# Mutations in a minibinder against head decoration protein

The target is head decoration protein: MAIKKNVVLASTGATAGYHVIGNVSIDVLSGTTVASINSYVSEETHKAGKQALQLSASIAVEGVPEENEGAVSYIHRRLIEAKPADDKPVAGQPTLYNALDRYMLAGGVIVA

The starting binder is: SDYEFIMRIDNFAAYRLGNGRVLVVYRSSDPGSDIEVQYYLRPGISEEDIRAFILRLKRQIVNQ

This is the structural model for those sequences.
Amino acid sequence: MAIKKNVVLASTGATAGYHVIGNVSIDVLSGTTVASINSYVSEETHKAGKQALQLSASIAVEGVPEENEGAVSYIHRRLIEAKPADDKPVAGQPTLYNALDRYMLAGGVIVA
Amino acid sequence: SDYEFIMRIDNFAAYRLGNGRVLVVYRSSDPGSDIEVQYYLRPGISEEDIRAFILRLKRQIVNQ
């Protein structure tokens, strides 16, 4: 399972088209879910075992999975959500390793 | 960071962290599944409540 979307990575200026989640971290008290994202040029480069363009970058979402949805399904659904028209800069987000824009993957396509 | 093992139920393992929080880690046994899920629970949660939490997650995963 991954997300397909062409994104120009700020770290390199390279375009990544295939984004794979490595970790999902859920803080039950704070109500926050964080995904680690490995971004590849394409699905083909990932399947061929080529190096990711960016490893272990993080996107945080507010909320945790509810009892009727698995954590992996939940975070993929949340990551592709459209940016809200009234979205404010996220000044109070937790300090995260390689933090990415919350809506970097908005409008992406979830693939198996 | 030191981990103190608490329990394992199927593909779930629970550890106490150095900050006193409980970490529950899930990793699928399916070939080709590499996603690890980590749940950070409150400090001082009882073993009974950890077990109940894991069993709820296990039901959730089975229903995916």
């Amino acid at each position: 399972m991954a997300i397909k979307k062409n994104v120009v990575l700020a770290s390199t200026g390279a375009t990544a088209g295939y984004h794979v989640i490595g970790n999902v971290s859920i803080d039950v008290l704070s109500g926050t879910t964080v995904a680690s994202i490995n971004s590849y040029v394409s699905e083909e480069t990932h399947k061929a075992g080529k190096q990711a363009l960016q490893l272990s970058a993080s996107i945080a979402v507010e909320g945790v999975p509810e009892e009727n949805e698995g954590a992996v399904s939940y975070i993929h659904r949340r990551l592709i959500e459209a940016k809200p028209a009234d979205d404010k800069p996220v000044a109070g987000q937790p300090t995260l390793y390689n933090a990415l824009d919350r809506y970097m993957l908005a409008g992406g396509v979830i693939v198996a | 960071s030191d981990y103190e093992f608490i329990m394992r139920i199927d593909n779930f393992a629970a550890y106490r962290l150095g900050n006193g929080r409980v970490l529950v880690v899930y990793r699928s046994s399916d070939p080709g599944s590499d996603i690890e899920v980590q749940y950070y629970l409150r400090p001082g949660i009882s073993e009974e409540d950890i077990r109940a939490f894991i069993l709820r997650l296990k039901r959730q995963i089975v229903n995916q």

All structures and binding outcomes here come from computed models of the complex, not from measurement.

## R21K/Y39M

The R21K/Y39M change is predicted to hurt binding severely. In the starting binder, R21 forms a salt bridge with target D27, while Y39, on the fourth strand, rests against target I26. Although lysine keeps the charge and methionine is hydrophobic, this design cannot be placed reliably on the target. The starting binder remains the parent sequence, which is replaced only when a design improves on it.

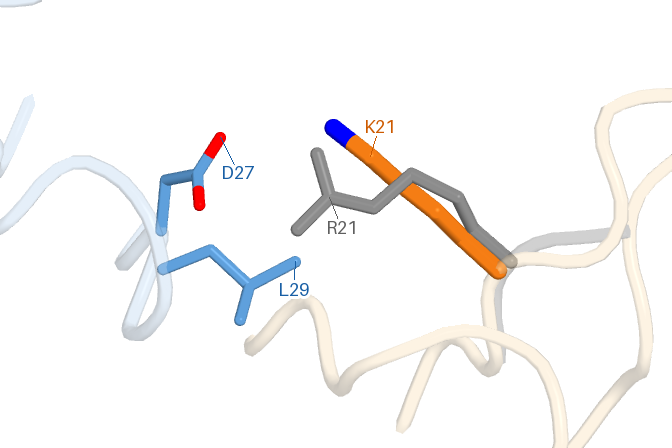
R21K near target D27 and L29, with the old side chain gray, the new one orange and target residues blue. Dashes in these pictures mark polar contacts in a single prediction; a bond that most other predictions lack is treated as absent in the text.

## R21Q/E36R/F53E

With R21Q/E36R/F53E, modelled binding deteriorates relative to the parent sequence. Neutral Q21 only grazes target D27, and target V28 loses the packing of both F53, on the binder's helix, and L41, on its fourth strand. R36 preserves the backbone hydrogen bonds to target G22 and V24, so the missing salt bridge and packing are the likelier causes.

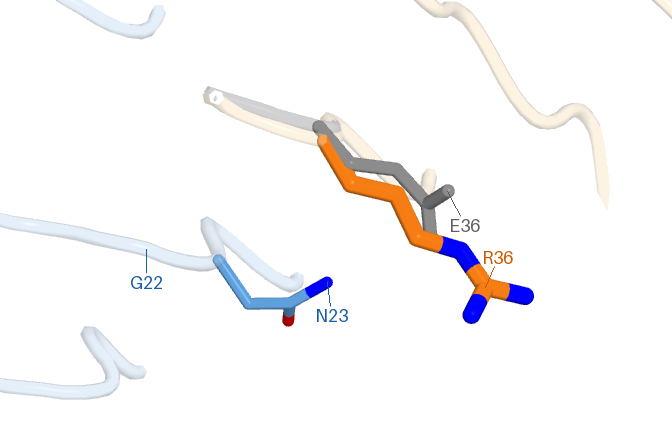
E36R beside target G22 and N23.

## E36W/V37M/Q60H

Bearing E36W/V37M/Q60H, the binder is expected to bind far less strongly. In the parent sequence, E36 pairs with the target's strand, V37 sits against target V24 and A71, and the helix residue Q60 hydrogen-bonds to the backbone of target E67. Two larger side chains may crowd the paired strands, but no dependable binding geometry emerges to confirm this.

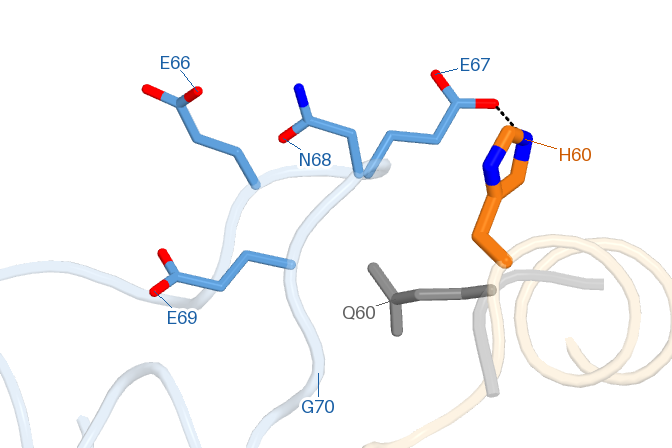
Q60H with the target loop from E66 to G70.

## Y39F/R56Y

Relative to the parent sequence, Y39F/R56Y makes the predicted interaction much weaker. The mutations remove the hydroxyl from the ring touching target I26 and a positive charge from the helix beside target E67. Either could matter, and the binder's position is too uncertain to tell.

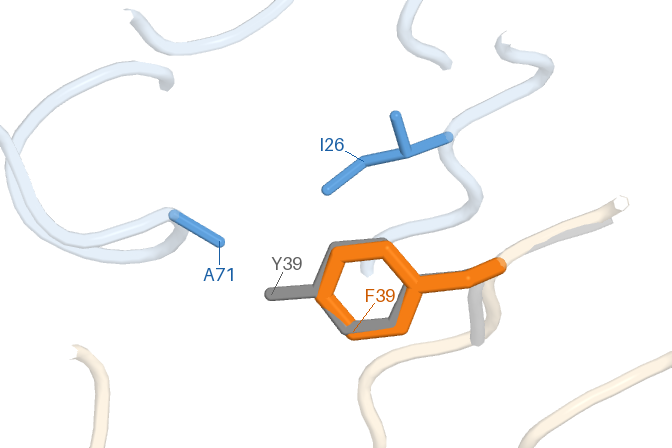
Y39F near target I26 and A71.

## R21L/Q38N/Y39L/R56K

It would seem that R21L/Q38N/Y39L/R56K leaves predicted affinity far lower. Leucine cannot form the salt bridge to target D27, asparagine shortens the side chain that hydrogen-bonds to target S25, and the partners of target I26 and E67 also change. No credible docking remains from which to separate these effects.

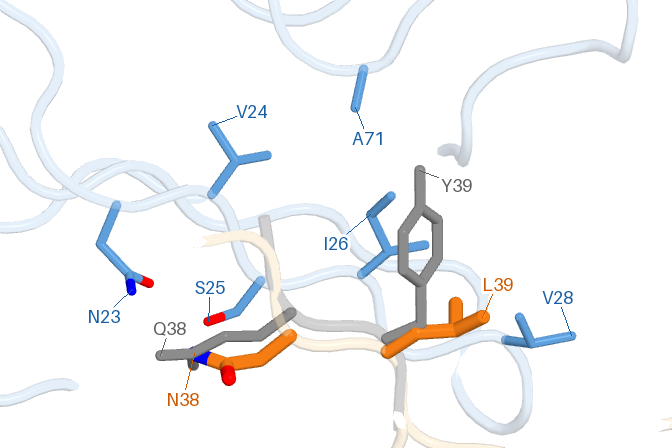
Q38N and Y39L with target N23 to I26, V28 and A71.

## R21Q/Y39F/L41F

For R21Q/Y39F/L41F, binding is expected to decrease sharply. The binder gives up the charge facing target D27 and the Y39 hydroxyl, while a bulkier ring replaces the leucine against target V28. The model settles on no clear arrangement, so the new contacts are unknown.

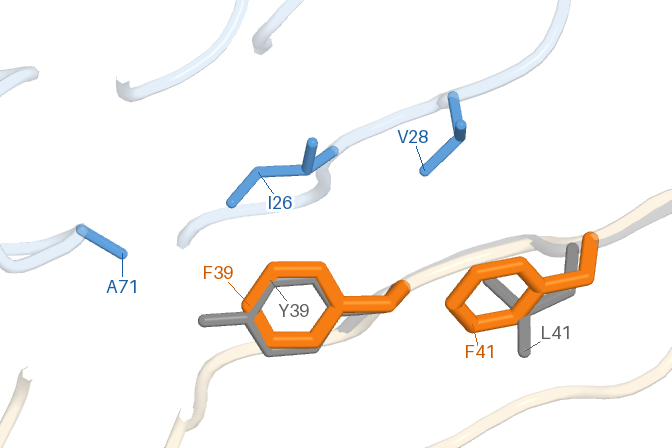
Y39F and L41F near target I26, V28 and A71.

## E36S/V37L/Q60H

The E36S/V37L/Q60H change hurts computed binding. Yet S36 adds a hydrogen bond to target N23, L37 still meets target V24 and A71, and H60 bonds to the backbone of target N68 as well as E67. These contacts do not explain the decline.

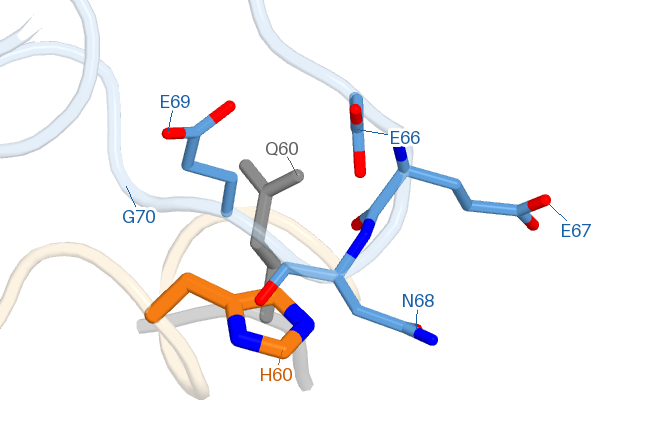
Q60H alongside target E66 to G70.

## E36T/L41V

With E36T/L41V, predicted binding persists essentially unchanged. Threonine, which suits strands, keeps the backbone bonds to target G22 and V24. The shorter V41 loses steady contact with target V28, and binder Q38 stops packing against target S25. Those contacts may be dispensable, or their loss offset. Neither mutation is carried forward.

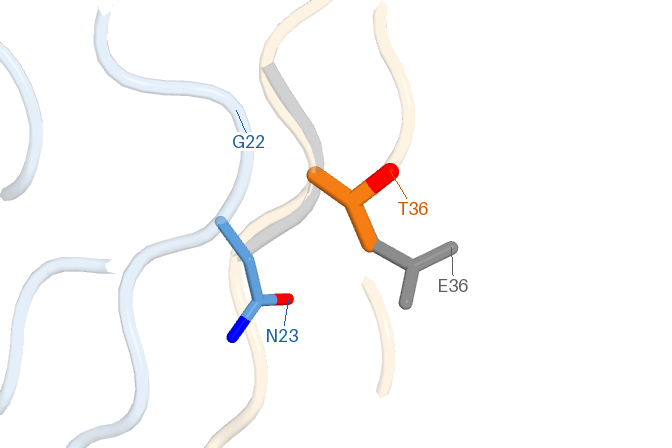
E36T beside target G22 and N23.

## E36W/Y39F/Y40I/F53W

Bearing E36W/Y39F/Y40I/F53W, the binder is predicted to hold the target much less strongly. In the parent sequence, Y40 makes backbone bonds to target I26 and V28 and lies against D27. Altering it and two other strand residues, while enlarging F53 near target V28, may disturb the pairing, though the resulting complex is too uncertain to show how.

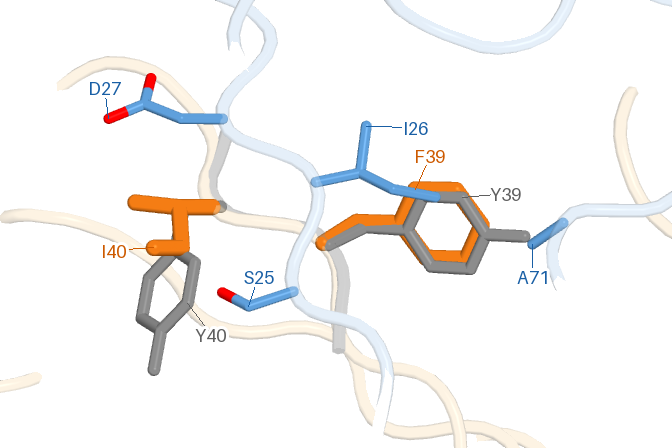
Y40I and Y39F with target S25, I26, D27 and A71.

## Q38E/F53L/Q60D

Relative to the parent sequence, Q38E/F53L/Q60D makes the modelled interaction stronger. E38 retains the backbone bonds to target V24 and I26 and the hydrogen bond to S25. L53 lets go of target V28, and the shorter D60 shifts its hydrogen bond from the backbone of target E67 to that of N68.

Elsewhere, binder R21 gains packing against target L29, while binder E36 and Q64 gain hydrogen bonds to target N23 and the V72 backbone, respectively. This suggests a better overall fit, although no single mutation can be credited. All three enter the parent sequence.

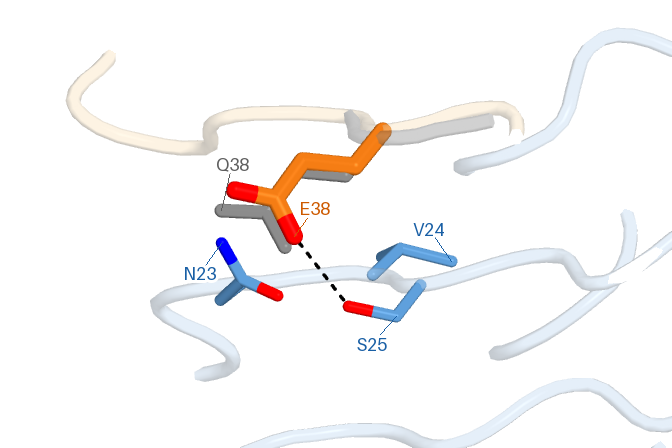
Q38E beside target N23, V24 and S25.

## P31H/E36R

P31H/E36R appears to leave computed affinity higher. In a binder loop, H31 touches target M1 where proline had no lasting contact, and nearby S33 bonds to the M1 backbone. Binder I35 also gains packing against target N23.

R36 keeps the strand pairing but drops the hydrogen bond to N23; binder V37 loses its target packing, and Q64 its bond to target V72. The new contacts may outweigh these losses. Both mutations are carried forward.

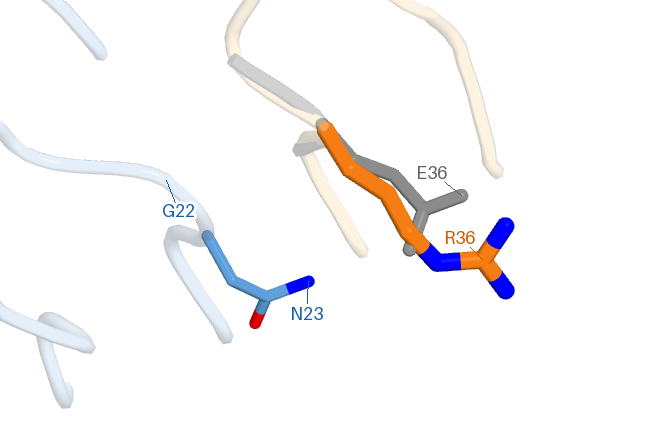
E36R with target G22 and N23.

## R36F/Y39I

With R36F/Y39I, binding is expected to fall far below that of the updated parent sequence. The strands stay paired, and I39 still touches target I26. However, the binder's loop releases target M1, and D60 loses its bond to target N68. Changes on the strand may therefore unsettle contacts away from it.

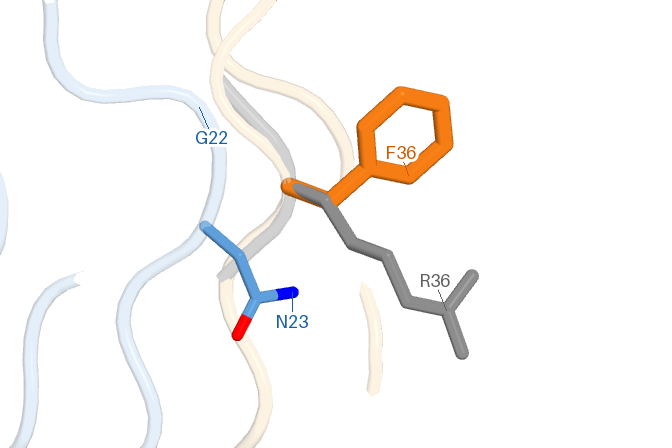
R36F beside target G22 and N23.

## H31Y/E38D/R59E

The H31Y/E38D/R59E change greatly hurts predicted binding. Y31 gains a backbone bond to target M1 and contact with V72, but D38 loses the hydrogen bond to target S25, plausibly for lack of reach. On the helix, E59 replaces an arginine that brushed target E67 and may repel that acid. Binder I35 also loses target I21 and N23, and S33 its bond to M1.

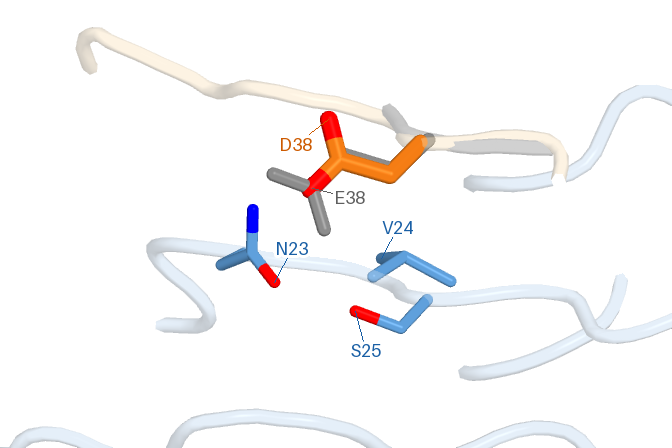
E38D beside target N23, V24 and S25.

## H31L/E38I/D60Q

With H31L/E38I/D60Q, modelled binding deteriorates. L31 still meets target M1, but the nonpolar I38 side chain cannot hydrogen-bond to target S25. Q60 moves back from target N68 to E67, and binder Q64 parts from target S73. This is consistent with a useful role for E38 and D60, without isolating either.

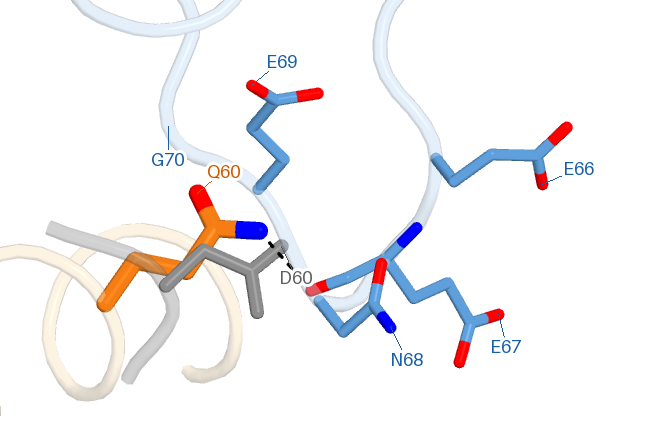
D60Q with the target loop from E66 to G70.

## Y39A/Y40I/L41E/R42I

Bearing Y39A/Y40I/L41E/R42I, the binder is predicted to bind far more weakly. Alanine removes the ring covering target I26, and glutamate puts a charge where leucine met hydrophobic target V28. Binder Y40 and the loop residue R42, which lay against target L29, change too. Lost packing is a plausible cause, but the model offers no trustworthy placement.

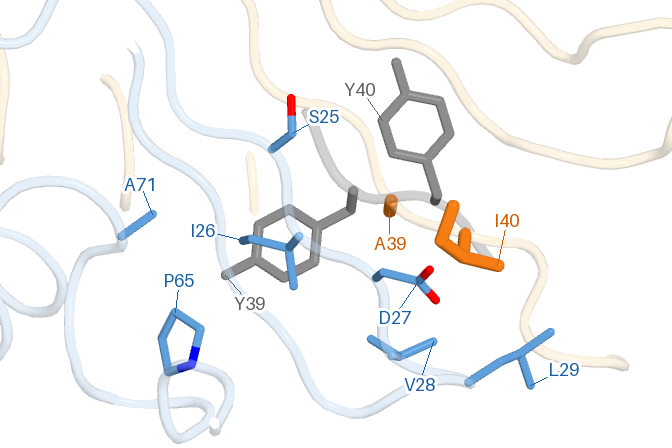
Y40I and Y39A with target S25 to L29, P65 and A71.

## Y39M/L41Y/Q64L

Relative to the parent sequence, Y39M/L41Y/Q64L makes the computed interaction much weaker. M39 and Y41 maintain contact with target I26 and V28. At the binder's C-terminus, L64 still touches target G70 but loses glutamine's packing and hydrogen bond with S73. Binder S33 and D60 lose their hydrogen bonds too, suggesting that hydrophobic contact cannot substitute for these polar links.

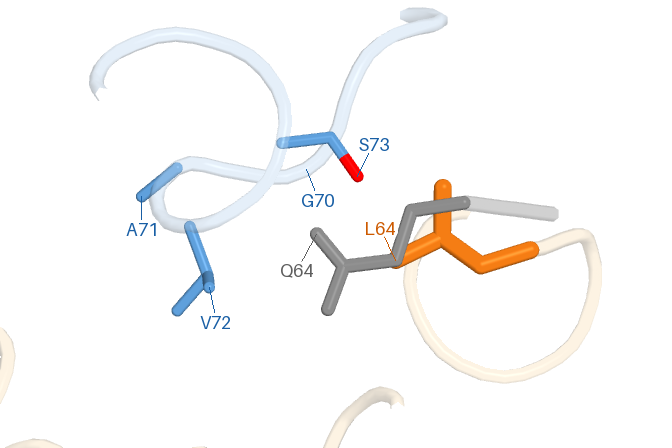
Q64L near target G70, A71, V72 and S73.

## Y3R/I6L/S28D/I35V

It would seem that Y3R/I6L/S28D/I35V leaves predicted affinity higher. On the fourth strand, V35 keeps isoleucine's contacts with target I21, N23 and V72 and adds V24, perhaps because the smaller side chain seats more closely. On the third, D28 settles against target V72, which serine only skimmed. Binder S33 loses its bond to target M1.

Positions 3 and 6, on the first strand, have no steady target contact before or after, so any contribution is probably indirect. All four mutations are kept.

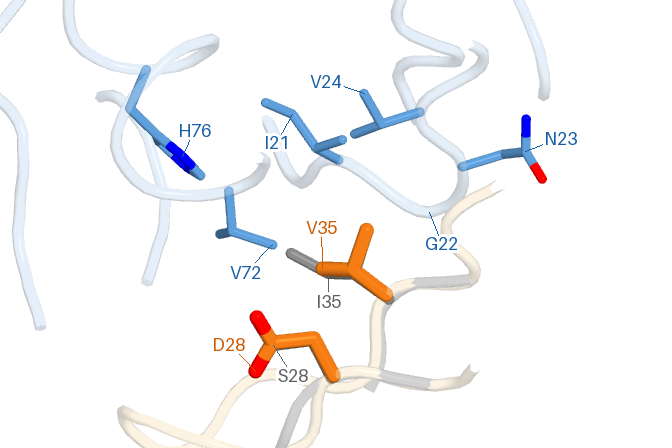
I35V and S28D with target I21 to V24, V72 and H76.

## What the target favors

The best design overall carries Y3R/I6L/S28D/P31H/I35V/E36R/Q38E/F53L/Q60D. Its interface is modelled with confidence, and it is predicted to bind far better than the starting binder.

Its sequence is: SDREFLMRIDNFAAYRLGNGRVLVVYRDSDHGSDVRVEYYLRPGISEEDIRALILRLKRDIVNQ

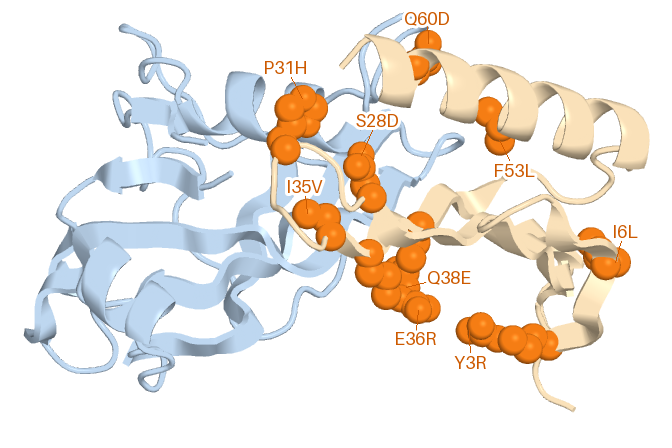
The whole final complex, with the target pale blue, the binder pale orange and side chains that differ from the start as orange spheres.

The predictions favor a binder that pairs with the target's strand, through backbone bonds from positions 36, 38 and 40 to target G22, V24, I26 and V28. Position 36 keeps this pairing with several side chains. Along the strand, the favored residues are a compact hydrophobic V35, E38 to reach target S25, and Y39 against target I26. Every design replacing Y39 fares far worse, even with phenylalanine, although none changes it alone.

Around the strand, the models favor charged and polar side chains: R21 and R59 for salt bridges with target D27 and E67, a short D60 for the backbone of target N68, and the Q64 amide for the backbone of target V72 and S73. Since the mutations come in groups, these preferences remain inferences. They argue against replacing Y39 or R21, placing bulky aromatics at 36, using a shorter or nonpolar side chain at 38, and making position 59 acidic.